Side-chain swaps in an antibody Fv against tRNA(Ile)-lysidine synthase

An arginine on one strand of the target lay where the two antibody chains met, in contact with loops from both. The target was tRNA(Ile)-lysidine synthase from Cupriavidus, possibly a single domain of it. All structures and binding effects here came from computation, not from measurement.

Target sequence: MRLDWRGEARIVVPAWRGELHFFRDDTFGVPEAVLRQPLRLAARSGGERIVLRPGGPARALKQACQEAGIPAWRRAWLPLLWSGDTLVLAAGLGMHRRWPDAPAAPRWRVEWHARPPSVAMAPH

Starting Fv: VH: EVQLVESGGGLVQPGGSLRLSCAASGFTFSDYWMHWVRQAPGKGLEWVASIYPSSGSTYYADSVKGRFTISADTSKNTAYLQMNSLRAEDTAVYYCARDNGAAFAYWGQGTLVTVSS VL: DIQMTQSPSSLSASVGDRVTITCRASQRGYDIDSLAWYQQKPGKAPKLLIYSAYDLQSGVPSRFSGSRSGTDFTLTISSLQPEDFATYYCQQKYYPPYWTFGQGTKVEIK

Here is the predicted structure of the unmutated complex.
């Protein structure tokens, strides 16, 4: 699924039952230039890696989900935000935090917000 | 040098109205979420309202929804809190705060609102 | 509604002690590490210490640290100093976004 960010505070994604929210964050945020490129929201396909901590190692996404207690059935449908071949966000885990060649500012925190259950539970 | 200065607090009767201002400087005002947080005397912190000035998106705590309106004037680098139908439980020090993406990194010194007959 | 429960509500400790404060969310936030810690001294505005559960705000002494286990978050002061006498609040962000604070923990120096 393709998306374009034009500086909005949020992008509603009904097909994925959620929203992307954006907050200015010049310390650990995603560089604006990365977000201004064509974006892609996709499910896991395997082999993804992400840096979730400043100065931390790149981690296999599967292992990060396991350590976070994300169930196996949810990992298959976990929304991932891409800018080209760069993983920007793994929903529920956080943003990629290593941007060595990017300007210090402006940067943006990107969050995925699943639509909360508000009434009856969906059947399985 | 981020600075936030609240003003407009005072004594008001129940049912009355008051408008608070938060003058901001030292950052690109339209790019940052702005928040109002209140603290009743001897009590904890309570989030009240938030705005993203660039889009005008607003969010309110249930305790104030329908009575308070947050707004921003980007030409004046100022956020506002219009408080209507004031009640005694609205008595508090009101802070404005600027978001850093994850939390409220910068705070003003607060302005006192007293709702009393 | 998400509620943040802090414990203890108050404590007394001596200079040099290791102090821990716990914050529990009644529901999961949007992110696993979505929690902040603030310090507030009497008559002053709150000051951000920790955000994203682990990240130290610029200018905050390294004796402050944060951690998470499940939905339980902990603020640790490794060696309490006289200037650390204050009330501490946790805060979580949750959809759509809304923000909620814990009730506070008062730290008194013996």
């Amino acid at each position: 699924m393709r998306l374009d960010w034009r500086g909005e505070a949020r992008i509603v994604v009904p097909a994925w039952r959620g929203e992307l929210h954006f907050f200015r964050d010049d310390t650990f945020g995603v560089p604006e230039a990365v977000l201004r490129q064509p974006l892609r929201l996709a499910a896991r396909s395997g082999g993804e890696r992400i840096v979730l901590r400043p100065g931390g190692p790149a981690r296999a996404l599967k292992q990060a989900c396991q350590e976070a207690g994300i169930p196996a059935w949810r990992r298959a449908w976990l929304p991932l935000l891409w800018s080209g071949d760069t993983l920007v966000l793994a929903a529920g885990l956080g943003m990629h935090r290593r941007w060595p060649d990017a300007p210090a500012a402006p940067r943006w925190r990107v969050e995925w917000h699943a639509r909360p259950p508000s009434v009856a539970m969906a059947p399985h | 040098e981020v600075q936030l200065v609240e003003s407009g607090g005072g004594l008001v009767q129940p049912g009355g109205s008051l408008r608070l201002s938060c003058a901001a400087s030292g950052f690109t005002f339209s790019d940052y979420w702005m928040h109002w947080v209140r603290q009743a005397p001897g009590k904890g912190l309570e989030w009240v309202a938030s705005i993203y000035p660039s889009s005008g998106s607003t969010y309110y705590a249930d305790s104030v929804k329908g009575r308070f309106t947050i707004s921003a004037d980007t030409s004046k680098n100022t956020a506002y809190l219009q408080m209507n139908s004031l009640r005694a439980e609205d008595t508090a020090v009101y802070y404005c705060a600027r978001d850093n993406g994850a939390a409220f990194a910068y705070w003003g010194q607060g302005t006192l609102v007293t709702v009393s007959s | 509604d998400i509620q943040m429960t802090q414990s203890p509500s108050s404590l007394s400790a001596s200079v040099g002690d290791r102090v821990t404060i716990t914050c529990r969310a009644s529901q999961r936030g949007y992110d696993i590490d979505s929690l902040a810690w603030y310090q507030q001294k009497p008559g002053k505005a709150p000051k951000l210490l920790i955000y994203s559960a682990y990240d130290l705000q610029s200018g905050v002494p390294s004796r402050f640290s944060g951690s998470r286990s499940g939905t339980d978050f902990t603020l640790t002061i490794s060696s309490l100093q006289p200037e650390d006498f204050a009330t501490y609040y946790c805060q979580q962000k949750y959809y759509p976004p809304y923000w909620t604070f814990g009730q506070g923990t008062k730290v008194e120096i013996k």

Numbering runs sequentially along each chain. Antibody residues carry VH or VL, and unmarked residues, such as that arginine, R109, belong to the target. Each variant was built on the baseline, the best design up to that point, and compared with it.

Variant 1. VL K93→F replaced a CDR-L3 lysine that formed a salt bridge with E111, close to the like charge of R109. The predicted effect was strongly negative. No reliable binding mode emerged, which suggests that pairing with E111 mattered more than relieving repulsion from R109.

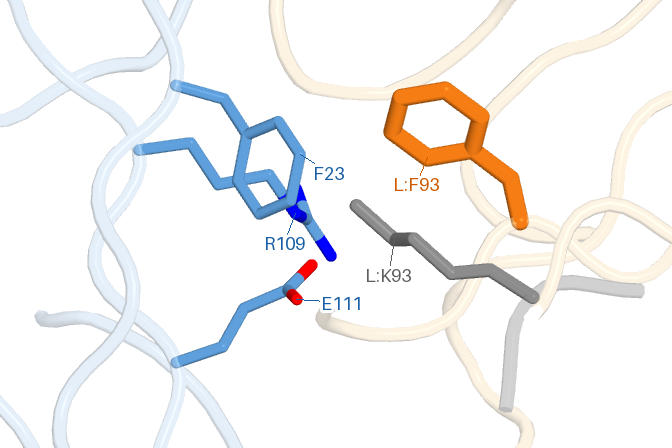
VL K93→F near target F23, R109 and E111, overlaid on the earlier design's pose, with the old side chain gray, the new one orange and target residues blue. In every panel, a dashed line is a polar contact in that particular model; the text counts only contacts that most of the models share.

Variant 2. VH G101→F added a ring in CDR-H3, where the glycine backbone hydrogen-bonded to R109 and to the backbone of R24. The swap was predicted to weaken binding greatly, and the Fv could not be placed with confidence. Such a close backbone approach probably left no room for a large side chain.

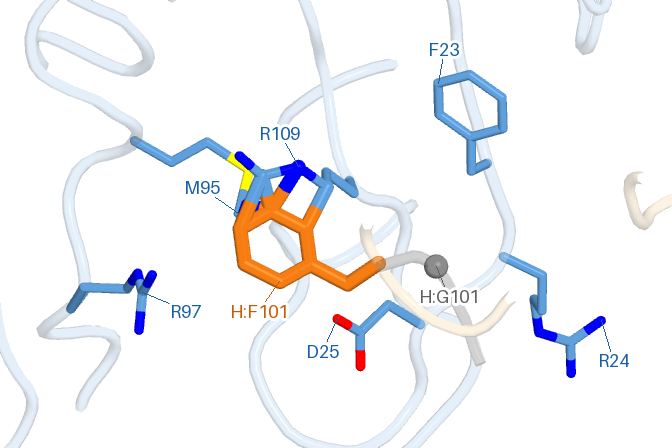
VH G101→F with target F23, R24, D25, M95, R97 and R109.

Variant 3. VH Y32→W changed a CDR-H1 tyrosine that rested against R24 and hydrogen-bonded to D26. The predicted effect was large and positive, and this became the baseline. Tryptophan lay against both R24 and D26, its broader ring perhaps more than repaying the lost hydrogen bond. Elsewhere, VL Y30 gained a backbone hydrogen bond with G92, while VH G101 lost its bond to R109.

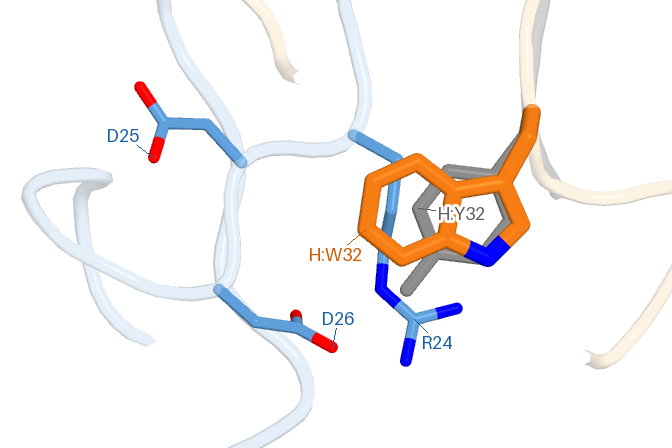
VH Y32→W with target R24, D25 and D26.

Variant 4. VL K93→P removed the lysine that paired with E111 and now also touched F23. Predicted binding fell sharply, with no dependable pose. Proline could strain the loop, but like phenylalanine it also lacks the positive charge, the simpler explanation for both results.

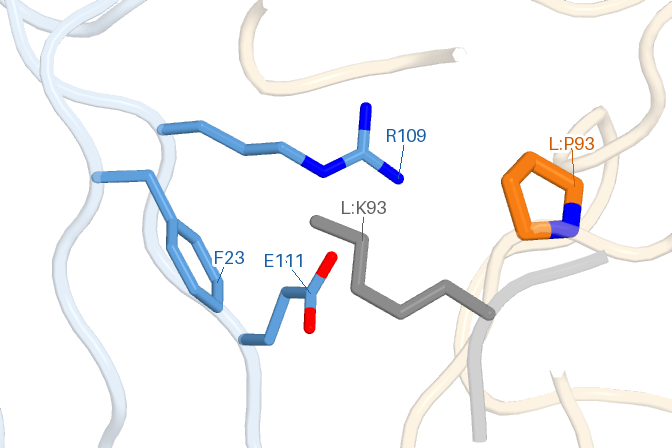
VL K93→P with target F23, R109 and E111.

Variant 5. VL P97→K replaced a CDR-L3 proline lying against F23. This was predicted to weaken binding substantially. The lysine kept the F23 contact and even formed a salt bridge with E111, but VL K93 left F23, and the hydrogen bonds from VL Y30 to G92 and VL Y95 to E19 disappeared. A long, charged chain may have fitted poorly beside the aromatic ring.

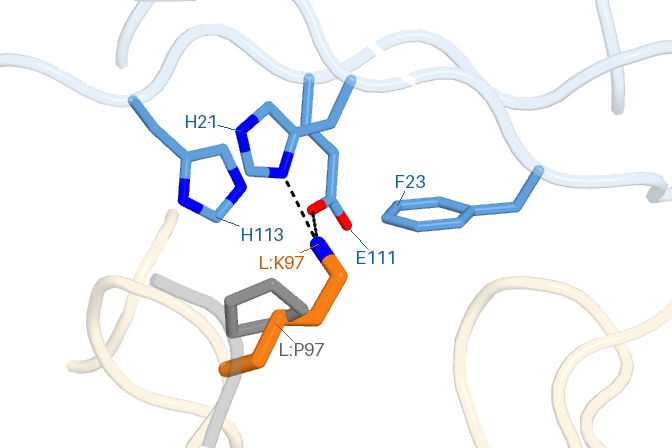
VL P97→K with target H21, F23, E111 and H113.

Variant 6. VL P97→L put leucine in place of the same proline against F23. The predicted effect was positive, and the swap was carried forward. Leucine stayed on F23, and VL Y30 gained a hydrogen bond to H113. The neighboring contacts lost with lysine were lost here too, so the difference more likely lay in how well a branched, nonpolar side chain suited F23.

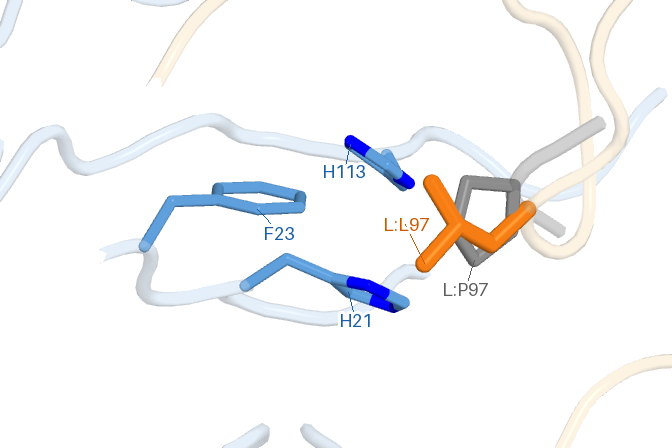
VL P97→L with target H21, F23 and H113.

Variant 7. VH W32→Y/VL D31→N/VL Y95→F changed three positions together. The tryptophan had covered R24 and D26. The CDR-L1 aspartate had touched G92 and L93 and formed a salt bridge with R109, near the like-charged E111. The CDR-L3 tyrosine had lain along A114, R115 and P116, hydrogen-bonding to R115.

The predicted effect was neutral, so the baseline stood. VH Y32 retained only R24, VL N31 only G92, and VL F95 kept R115 and P116, while VH G101 lost its bond with R24. Gains and losses may have cancelled, but the swaps could not be separated.

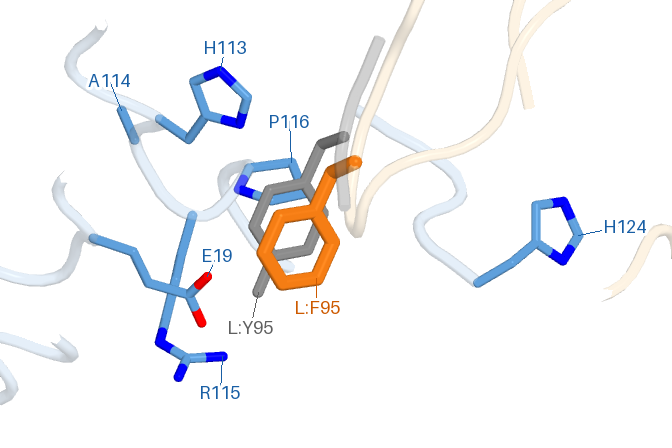
VL Y95→F with target E19, H113, A114, R115, P116 and H124.

Variant 8. VL Y95→V took away the ring that spanned A114 to P116, along with its hydrogen bond to R115. The variant was predicted to weaken binding. Valine touched only H113 and was probably too short to cover that stretch. VL Y30 traded its bond to H113 for bonds to R109 and E111, and VL R28 lost a hydrogen bond to the A68 backbone.

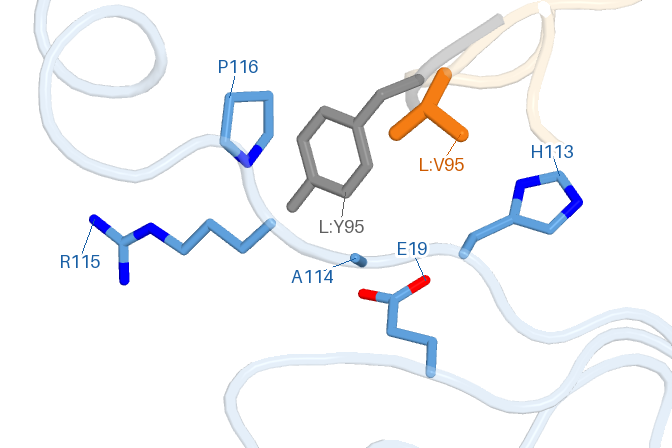
VL Y95→V with target E19, H113, A114, R115 and P116.

Variant 9. VL D31→S shortened the aspartate that paired with R109 and touched G92 and L93. The predicted effect was negative. Serine merely grazed E111, and the Fv shifted, bringing VL Y30 onto H21 and F23 and taking VH A102 off R109. Since asparagine had also given up the salt bridge in a neutral combination, lost contact around G92 may have mattered alongside charge.

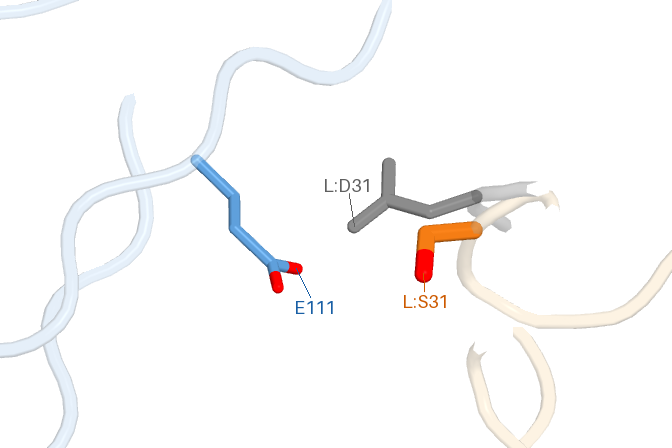
VL D31→S with target E111, the old binder overlaid on the new pose.

Variant 10. VH A102→P altered the CDR-H3 alanine resting on R109. A large negative effect was predicted. Proline still touched R109, but the adjacent VH G101 lost its backbone bond with R24, despite new CDR-L1 contacts with E111 and L93. Proline's constrained backbone may have distorted CDR-H3, though the lost bond alone would not explain the drop, having also vanished in variant 7.

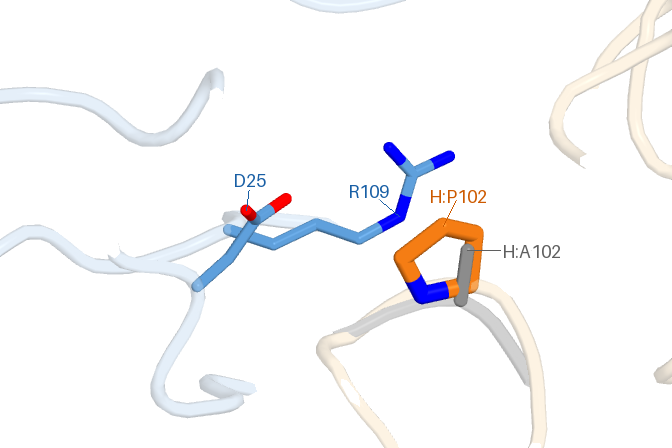
VH A102→P with target D25 and R109.

Variant 11. VH D99→H replaced a CDR-H3 aspartate that only brushed F23. The swap was predicted to weaken binding. Histidine made fuller contact with F23, and VL R28 gained a hydrogen bond to the G69 backbone, but VH G101 again lost its bond with R24. The added ring may have nudged the loop out of position.

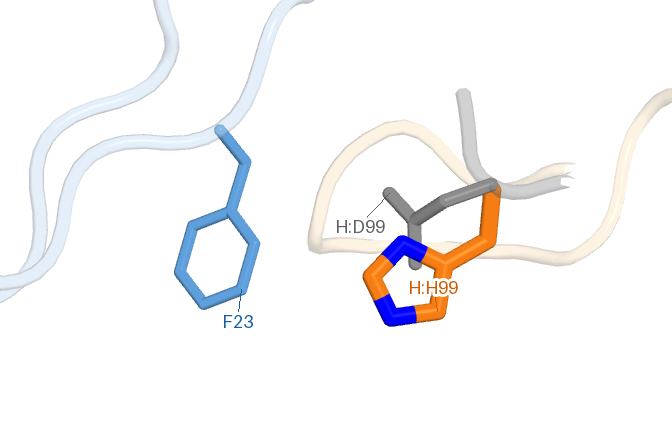
VH D99→H with target F23.

Variant 12. VH G101→K introduced a long side chain at the glycine whose backbone bonded to R24 and R109. The predicted effect was heavily negative, leaving no credible placement for the Fv. With lysine and phenylalanine faring alike, crowding was the likely shared cause, and nearby arginines may also have repelled the lysine.

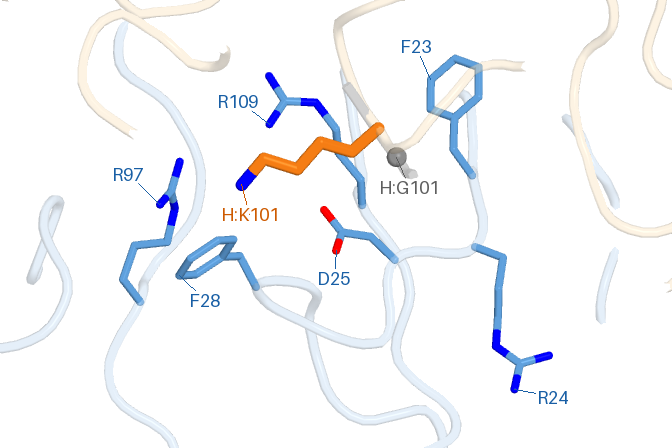
VH G101→K with target F23, R24, D25, F28, R97 and R109.

Variant 13. VL L97→M exchanged the leucine on F23 for an unbranched nonpolar residue. The change was predicted to weaken binding markedly. Methionine reached H21 as well as F23, while VL Y30 lost its bond to H113. These contacts hardly explain so large an effect, although both long, flexible residues tried here fared worse than proline or leucine.

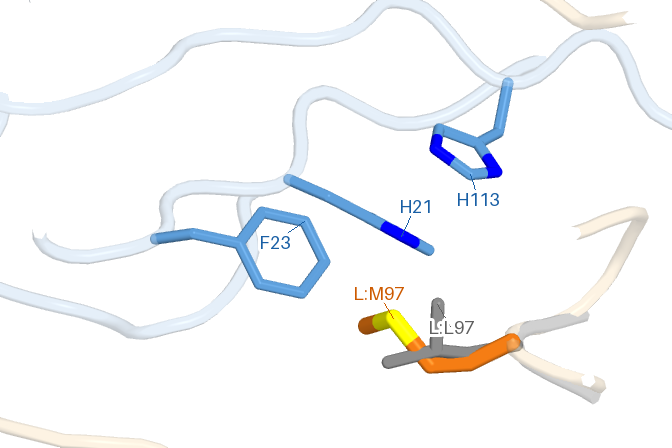
VL L97→M with target H21, F23 and H113.

Variant 14. VH W32→Y/VL D31→Y/VL I32→F replaced the tryptophan on R24 and D26, the aspartate paired with R109, and a CDR-L1 isoleucine that touched A68 and bonded backbone to backbone with G92. Together they had a negative predicted effect. VH Y32 kept only R24. VL Y31 lay against W112 and H113 and hydrogen-bonded to the W112 backbone, while VL F32 scarcely reached A68 or G92. The new rings may have unseated CDR-L1, but no single swap could be blamed.

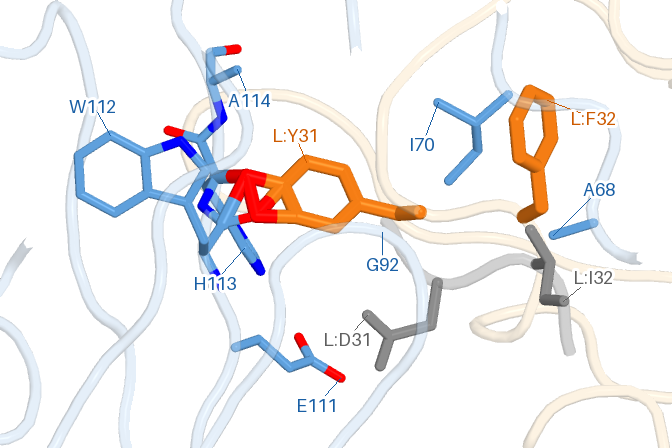
VL D31→Y/VL I32→F with target A68, I70, G92, E111, W112, H113 and A114.

Variant 15. VH D31→E/VH S57→L/VL Y95→F changed a CDR-H1 aspartate paired with R24, a CDR-H2 serine at the fringe of A9, and the tyrosine along A114 to P116. The set was predicted to strengthen binding and became the baseline. VH E31 kept the salt bridge and reached W108, and VH L57 settled against R10. VL F95 gave up the hydrogen bond to R115 but covered H113 through P116. Broader side-chain contact plausibly helped, though each swap's share remained unknown.

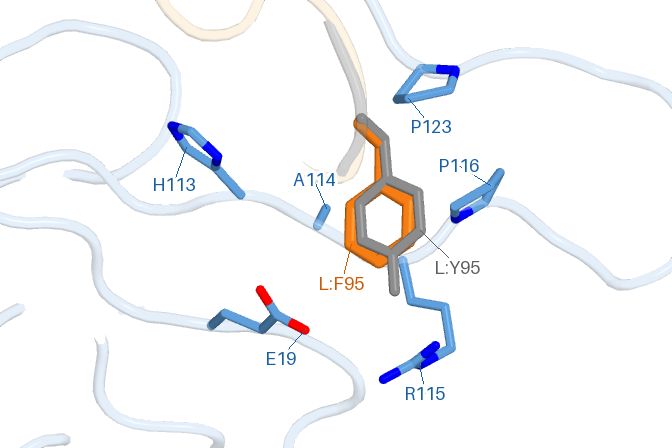
VL Y95→F with target E19, H113, A114, R115, P116 and P123.

Variant 15 was the best design overall, with a confidently modelled interface and far stronger predicted binding than the start. It carried VH D31→E/VH Y32→W/VH S57→L/VL Y95→F/VL P97→L.

Final Fv: VH: EVQLVESGGGLVQPGGSLRLSCAASGFTFSEWWMHWVRQAPGKGLEWVASIYPSSGLTYYADSVKGRFTISADTSKNTAYLQMNSLRAEDTAVYYCARDNGAAFAYWGQGTLVTVSS VL: DIQMTQSPSSLSASVGDRVTITCRASQRGYDIDSLAWYQQKPGKAPKLLIYSAYDLQSGVPSRFSGSRSGTDFTLTISSLQPEDFATYYCQQKYFPLYWTFGQGTKVEIK

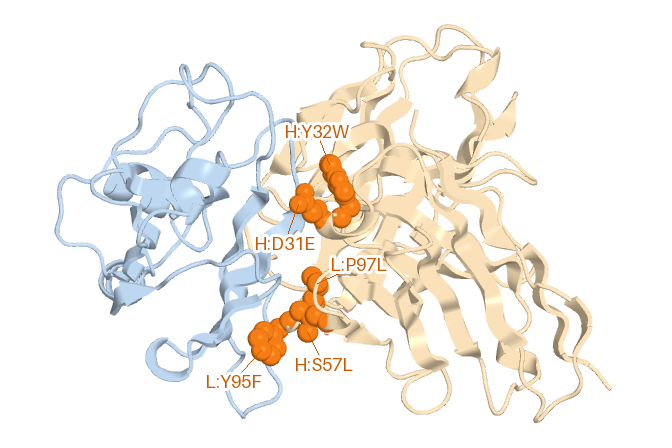
The final complex, with the target pale blue, the Fv pale orange and side chains that differ from the start as orange spheres.

For this target, the predictions favor a polar center flanked by well-fitted rings and nonpolar side chains. At the center, they favor lysine at VL 93 for E111, aspartate at VL 31 for R109, and glycine and alanine at VH 101 and 102, letting the backbone approach R24 and R109. On the flanks, they favor tryptophan at VH 32 over R24 and D26, leucine at VL 97 against F23, and an aromatic ring at VL 95 along H113 to P116. Glutamate at VH 31 and leucine at VH 57 have support only as part of a combination.

The predictions disfavor bulk at VH 101, proline at VH 102, histidine at VH 99, loss of the VL 93 lysine, long flexible chains at VL 97, and shrinking VL 31 or VL 95, even where a swap adds new contacts.